Student: The target is a DUF4351 domain-containing protein from Cyanophyceae: MRESVIYQDIIREGRQEEGRSLILRQLTRRVGELPQPWRDRVNSLSLEQLENLGEALLDFQGMGDLETWWSQLNEFYRVG

The starting binder is a nanobody: QVQLVETGGGLVQAGGSLRLSCVASGGTSLIKIMGWFRQAPGKERDFVAGIGIGTGSAYYQDSVKGRFTISRDNAKNTVYLQMNSLKPEDTAVYYCKAMVAASPGTVTYYNVWGRGTLVTVSS

A model of the two together, with the target as the first chain:
């Protein structure tokens, strides 16, 4: 079973805080201990953002990947 | 490379409905997010709606919430925008956009735009 499906199931069942906690744990395993600003950011993500992070983190190998993903996601939504 | 083609634009009266399609080709397994943007005459291009390709999670601009629905059909590599209760201010060229991974399993991305489809909503 893909870990991203597990995160989606938890969040869609209205258990957003449980989903955030699981995603934070998985992020730590993939990129190392998160600085406080990043922990705060994950805790403030919308439902859609949290689900997309849960899928994307499966490809992360380090903190740089998290930072790149966030930057590129913001660039995607930026008009110009 | 990924290419995007929009169809479904046209002339419709206020209160009417229209469904846009965006068909993706080339490297479609690398597409992570797709979305719709629009550009009204004399205005900047604005975000309308987006959808995570793997998650199906949708996100909408506030002005279209409840009226527009973004969806996807993975078998057809197609994303749709169902537009209901159309208003004259929805008149714009609608563009499809994709966020695409540079290669499998990477977190390096680039964006691709479609050519756009015109939606005209008459009063």
């Amino acid at each position: 079973m893909r870990e991203s499906v597990i995160y989606q199931d938890i969040i869609r069942e209205g258990r957003q805080e449980e989903g955030r906690s699981l995603i934070l744990r998985q992020l730590t395993r993939r990129v190392g201990e998160l600085p406080q600003p990043w922990r705060d950011r994950v805790n403030s993500l919308s439902l859609e953002q949290l689900e997309n992070l849960g899928e994307a983190l499966l490809d992360f190998q380090g903190m740089g990947d998290l930072e790149t993903w966030w930057s590129q996601l913001n660039e995607f939504y930026r008009v110009g | 490379q990924v290419q995007l083609v929009e169809t479904g634009g046209g002339l419709v009266q206020a209160g009417g409905s229209l469904r846009l399609s965006c068909v993706a080709s080339g490297g479609t397994s690398l597409i992570k997010i797709m979305g719709w943007f629009r550009q009204a005459p004399g205005k900047e291009r604005d975000f309308v709606a987006g959808i995570g390709i793997g998650t199906g999670s949708a996100y909408y601009q506030d002005s279209v919430k409840g009226r527009f629905t973004i969806s996807r059909d993975n078998a057809k590599n197609t994303v749709y925008l169902q537009m209901n209760s159309l208003k004259p201010e929805d008149t714009a060229v609608y563009y499809c956009k994709a966020m695409v991974a540079a290669s499998p399993g990477t977190v390096t991305y680039y964006n691709v735009w479609g050519r756009g489809t015109l939606v005209t909503v008459s009063s």

Tutor: All structures and effects on binding here come from computed models, not measurements.

Student: Numbering sequentially along each chain, the first candidate is Gly105Ser, in the binder's CDR3. The glycine grazes target Asp59. Should we consider this a downgrade?

Tutor: Yes, a predicted downgrade, so the starting design remains our template. Serine also only grazes Asp59. Binder Lys97 gains a hydrogen bond to the backbone of target Glu75, while binder Tyr59 leaves target Tyr77. Nothing local explains the loss.

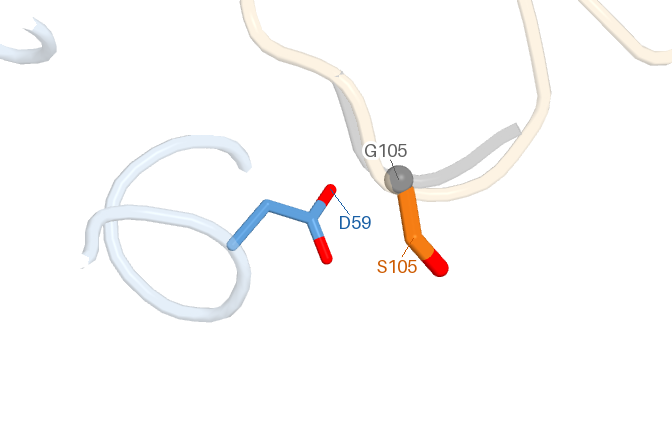
Gly105Ser beside target Asp59, with the old residue gray, the new one orange and the target blue. Each close-up shows one of several predicted models, with close polar atoms joined by dashes; the description keeps to bonds found in a majority of the models.

Student: Gly52 in CDR2 lightly touches target Asn52. Is Gly52Arg predicted to bring stronger binding?

Tutor: No, predicted binding weakens sharply, and the binder has no reliable placement. There is probably too little room for arginine against this target helix.

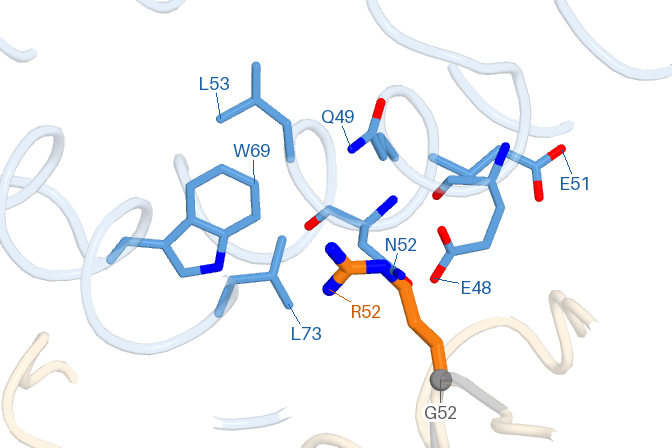
Gly52Arg laid onto the template's pose, near target Glu48, Glu51, Asn52 and Trp69.

Student: Ile33 in CDR1 rests against target Phe76. Does Ile33Val weaken predicted binding?

Tutor: Yes, in the model it does. Valine still meets Phe76, but binder Asn111 no longer does. Losing a single carbon may loosen the fit around that ring.

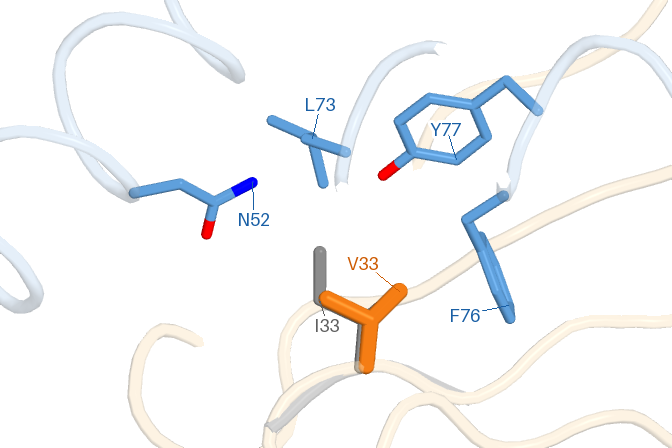
Ile33Val with target Asn52, Leu73, Phe76 and Tyr77.

Student: Tyr59 in CDR2 lies against target Glu48 and Tyr77. Suppose Tyr59Asn were introduced. What would happen to binding?

Tutor: It is predicted to improve, and this becomes the template. Asparagine keeps both contacts and adds a hydrogen bond to Tyr77. A compact amide may suit this partly polar spot better than a large ring.

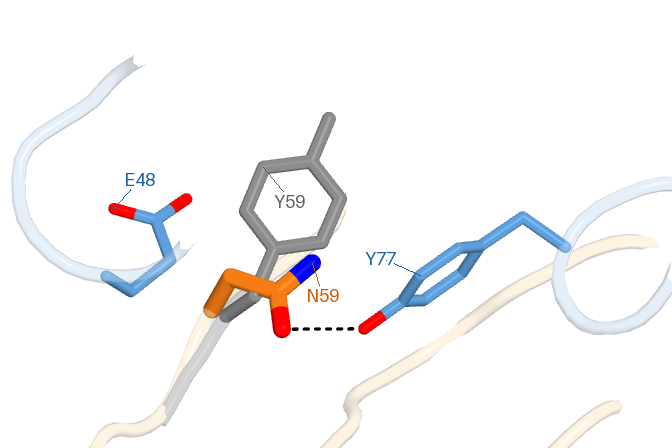
Tyr59Asn with target Glu48 and Tyr77.

Student: Next is Gly56Asp/Gly105Lys/Tyr110Phe. Gly56 in CDR2 and Tyr110 in CDR3 have no lasting target contact, and Gly105 skims target Asp59. Is this a downgrade?

Tutor: Yes, a large predicted downgrade. The new residues add no contacts, but CDR2 rearranges. Binder Ile51, Thr55 and Ser57 gain contacts with target Glu48, Glu51 and Leu47, respectively. Thr55 loses its hydrogen bond to target Asn52 and its contact with Glu55, and binder Asn59 loses its new bond. No single replacement can be blamed.

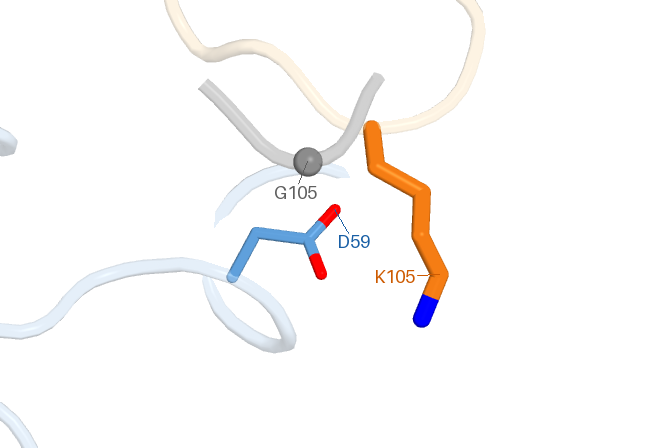
Gly105Lys beside target Asp59.

Student: Ala101 in CDR3 makes no consistent contact with the target. Is Ala101Pro expected to give stronger binding?

Tutor: No, modelled binding falls steeply. Proline makes no steady contact either, and binder Val107 loses target Asp59. Proline restricts the backbone, so it may distort the loop that positions Val107.

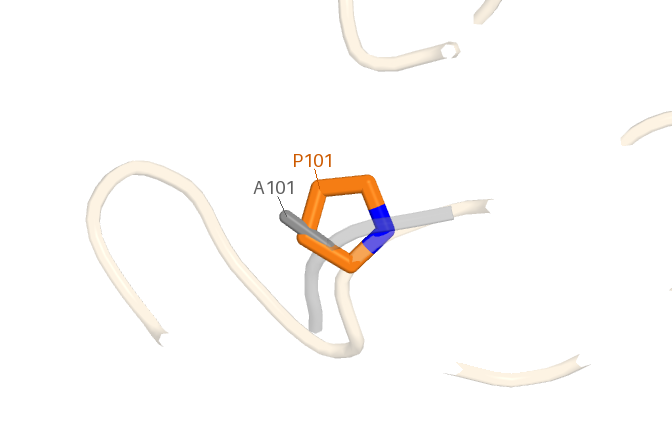
Ala101Pro, with no target residue near enough to draw.

Student: Does Ala58Lys/Tyr109Leu/Asn111Lys weaken modelled binding? Ala58 in CDR2 brushes target Glu48. In CDR3, Tyr109 sits against target Trp69 and Gln72, and Asn111 against target Phe76.

Tutor: Yes, severely, by prediction. No dependable complex emerges, so the new contacts are unknown. Removing an aromatic ring or putting a charge beside Phe76 could each be costly, but their effects cannot be separated.

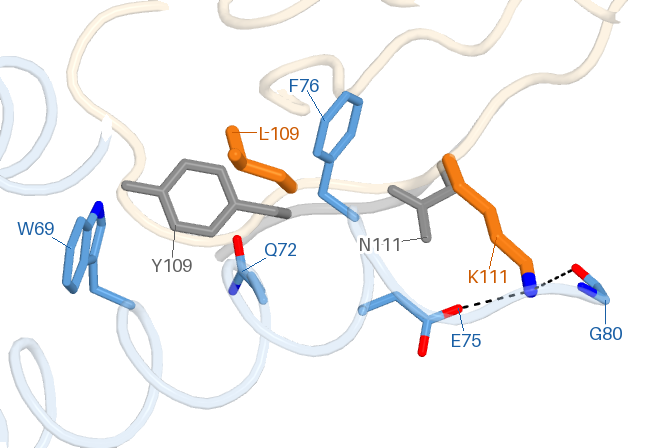
Tyr109Leu/Asn111Lys with target Trp69, Gln72, Glu75 and Phe76.

Student: Suppose Ile33Met/Ala58Thr/Asn59Tyr were introduced. Binder Ile33 meets target Phe76, Ala58 grazes target Glu48, and Asn59 touches Glu48 and bonds to target Tyr77. What would happen?

Tutor: Binding would be expected to weaken. Methionine keeps Phe76 and reaches target Leu73, threonine only grazes Glu48, and tyrosine forfeits the hydrogen bond. Binder Lys97 gains a bond to target Glu75, but binder Phe37 and Val107 lose target Phe76 and Asp59, respectively. Undoing the earlier improvement plausibly contributes.

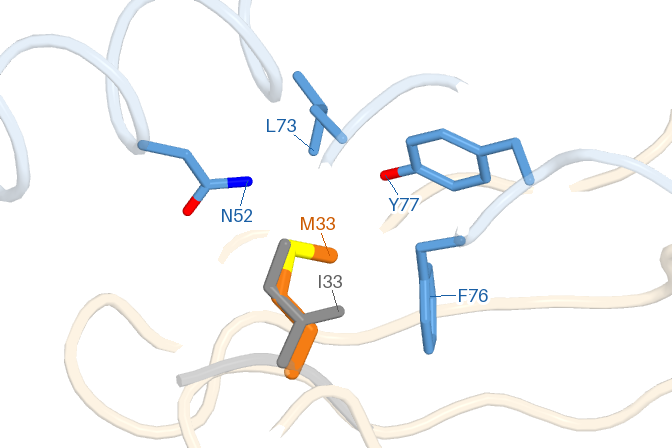
Ile33Met with target Asn52, Leu73, Phe76 and Tyr77.

Student: Should Ser57Arg/Lys97Trp/Gly105Lys count as a downgrade? Ser57 in CDR2 touches target Glu48 and hydrogen-bonds to Glu51. Lys97 in CDR3 lies along target Phe76 and bonds to its backbone, while Gly105 skims target Asp59.

Tutor: Yes, a major predicted downgrade, with no trustworthy pose. Two hydrogen-bonding residues give way to bulkier ones, so crowding is plausible, though no replacement is isolated.

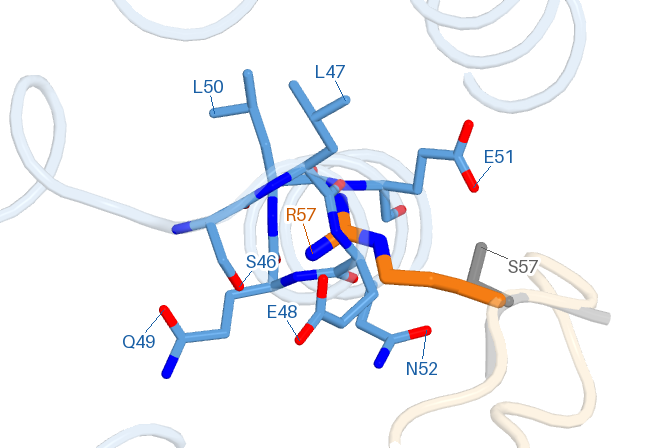
Ser57Arg laid onto the template's pose, near target Leu47, Glu48, Glu51 and Asn52.

Student: Thr55 in CDR2 touches target Gln8, Glu51 and Glu55, hydrogen-bonds to Asn52, and has a backbone bond to Arg12. Does Thr55Ser strengthen predicted binding?

Tutor: No, computed binding weakens. Serine keeps only Glu51 and the Asn52 bond. Both residues carry a hydroxyl, so threonine's methyl group probably supplies packing and steadies the loop.

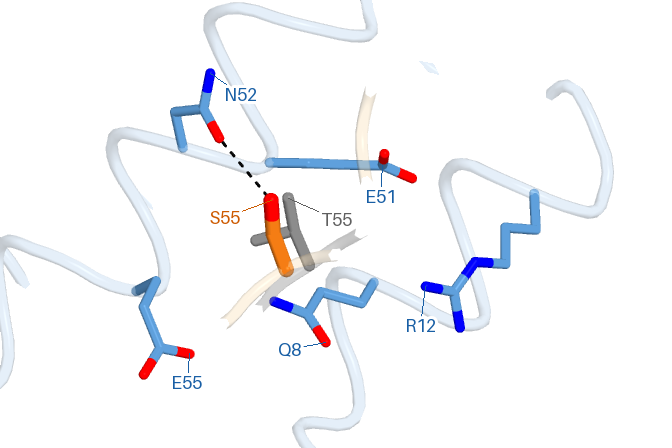
Thr55Ser with target Gln8, Arg12, Glu51, Asn52 and Glu55.

Student: Gly35 in CDR1 just reaches target Phe76. Does Gly35Leu weaken computed binding?

Tutor: Yes, greatly, according to the prediction, which finds no convincing arrangement. Glycine probably leaves a hollow for the target's ring, and leucine would fill it.

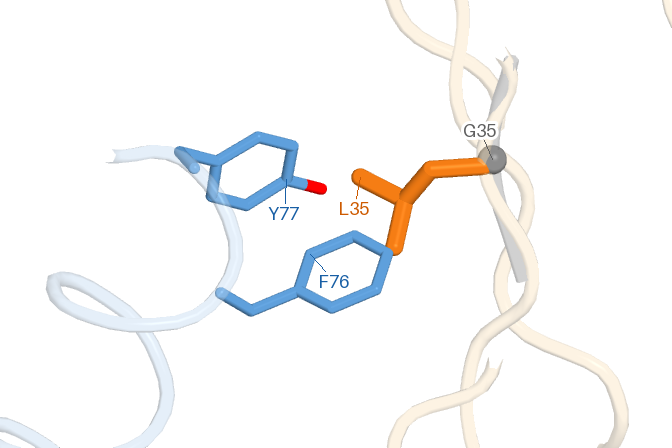
Gly35Leu laid onto the template's pose, with target Phe76 and Tyr77.

Student: Suppose Tyr109His were introduced, where the binder's tyrosine leans on target Trp69 and Gln72. How would binding respond?

Tutor: It is predicted to weaken a great deal. Histidine touches Gln72 and makes side-chain and backbone hydrogen bonds with it, but loses Trp69. Despite some new contacts elsewhere, binder Thr55 and Asn59 lose their bonds to target Asn52 and Tyr77. Polar bonds apparently cannot replace a larger, more hydrophobic ring against tryptophan.

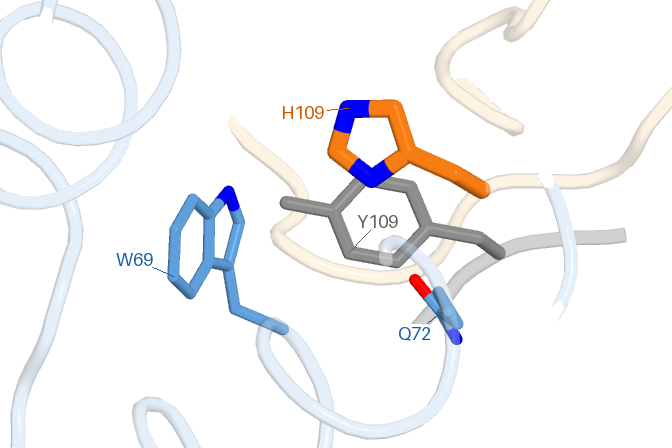
Tyr109His with target Trp69 and Gln72.

Student: Is Met34Ile/Asn59Pro/Tyr109Phe a downgrade? Met34 in CDR1 brushes target Phe76, Asn59 meets target Glu48 and Tyr77, and Tyr109 meets target Trp69 and Gln72.

Tutor: Yes, a steep one in the model. All three keep those neighbours, and phenylalanine adds a backbone bond to Gln72, but proline loses the hydrogen bond to Tyr77. Binder Ile53 and Gly56 gain contacts while Thr55 and Ser57 lose some. Proline may be reshaping CDR2, so this says little about phenylalanine alone.

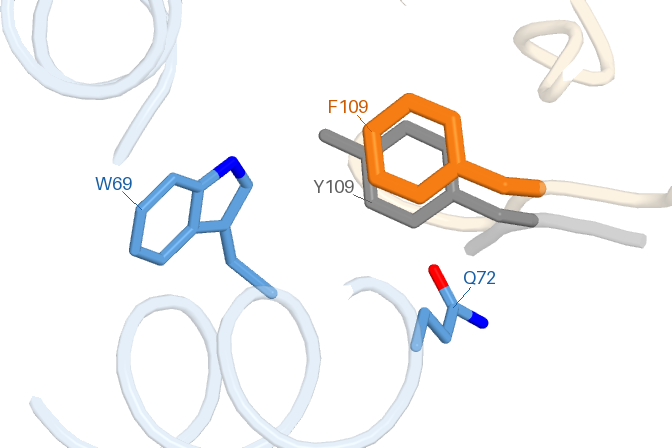
Tyr109Phe with target Trp69 and Gln72.

Student: Is Ala58Thr/Ala102Tyr/Asn111Phe predicted to bring stronger binding than the template's? Binder Ala58 grazes target Glu48, Ala102 in CDR3 has no steady partner, and Asn111 touches target Phe76.

Tutor: Yes, predicted binding is stronger, and all three join Asn59 in the template. Thr58 still grazes Glu48 and Tyr102 finds no partner, while Phe111 lies against target Glu75 and Phe76. Binder Ile33 also gains target Leu73, and Val107 gains target Trp69. An aromatic neighbour for Phe76 is an appealing explanation, but the credit belongs to the set.

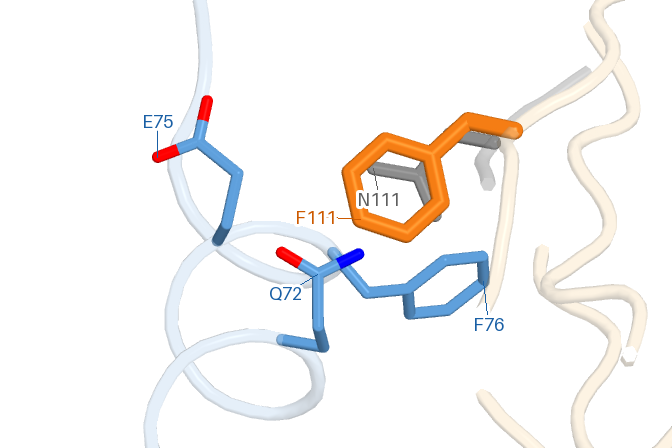
Asn111Phe with target Gln72, Glu75 and Phe76.

Student: Does Gly50Lys/Asn59His/Gly105Asp weaken modelled binding? Gly50 in CDR2 skims target Tyr77, Asn59 now rests only on target Glu48, and Gly105 brushes target Asp59.

Tutor: Yes, markedly in the prediction, and the binder shifts. Lysine bonds to target Asn52 and meets Phe76 and Tyr77, histidine adds a bond to target Glu51, and aspartate grazes target Asp59 and Gln61. Binder Lys32 even gains a salt bridge to Asp59. However, binder Ile33 loses target Leu73, and Thr55 loses target Gln8 and Arg12. The new contacts seem to come at the expense of a better overall fit.

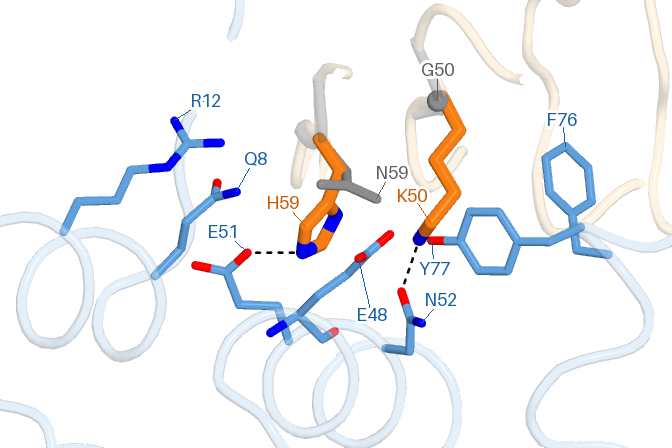
Gly50Lys/Asn59His, with the old binder laid onto the new pose, near target Glu48, Glu51, Asn52, Phe76 and Tyr77.

Student: Suppose Ala98Phe/Tyr109Phe/Phe111Leu were introduced into CDR3. Ala98 just reaches target Phe76, Tyr109 meets target Trp69 and Gln72, with a backbone bond to the latter, and Phe111 covers target Glu75 and Phe76. What would happen?

Tutor: Binding would be expected to weaken drastically, and no credible pose emerges. Added bulk at 98 or the lost ring at 111 might disrupt the fit around Phe76, but the cause is unresolved.

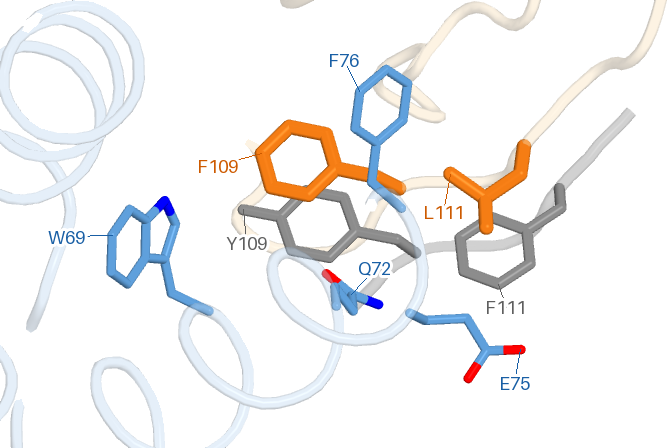
Tyr109Phe/Phe111Leu with target Trp69, Gln72, Glu75 and Phe76.

Student: Which design is best overall?

Tutor: The one carrying Ala58Thr/Tyr59Asn/Ala102Tyr/Asn111Phe. Its interface is modelled with confidence, and its predicted binding is far better than the starting design's: QVQLVETGGGLVQAGGSLRLSCVASGGTSLIKIMGWFRQAPGKERDFVAGIGIGTGSTNYQDSVKGRFTISRDNAKNTVYLQMNSLKPEDTAVYYCKAMVAYSPGTVTYYFVWGRGTLVTVSS

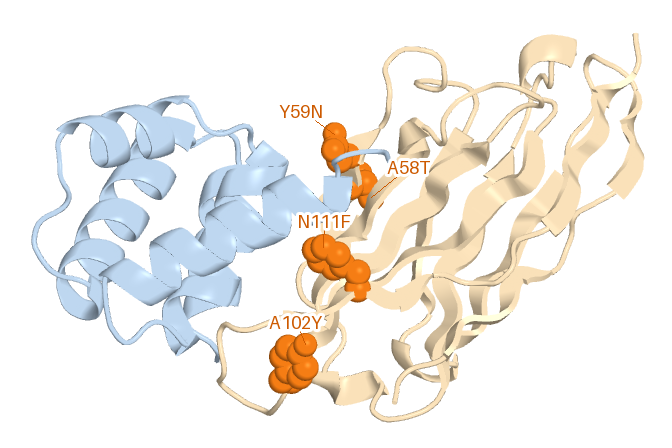
The final complex, with the target pale blue, the binder pale orange and the side chains that differ from the start as orange spheres.

Student: What does this target want from a binder?

Tutor: The predictions favor a largely hydrophobic pocket around target Phe76, formed by binder Ile33, Phe37, Met99 and Phe111, with Lys97 bonding to the target backbone. Framework Phe37 and Phe47 cover target Tyr77. Binder Val107 and the large ring of Tyr109 hold target Trp69 and its neighbours.

Against target Glu48, Glu51 and Asn52, they favor compact polar residues in CDR2: threonine at 55, serine at 57 and asparagine at 59, although the final model lacks that asparagine's bond to Tyr77.

They disfavor bulk at binder Gly35 and Gly52, proline at 101, serine at 105, histidine at 109, and trimming Ile33 or Thr55. Extra hydrogen bonds or salt bridges appear not to pay when the existing fit is disturbed.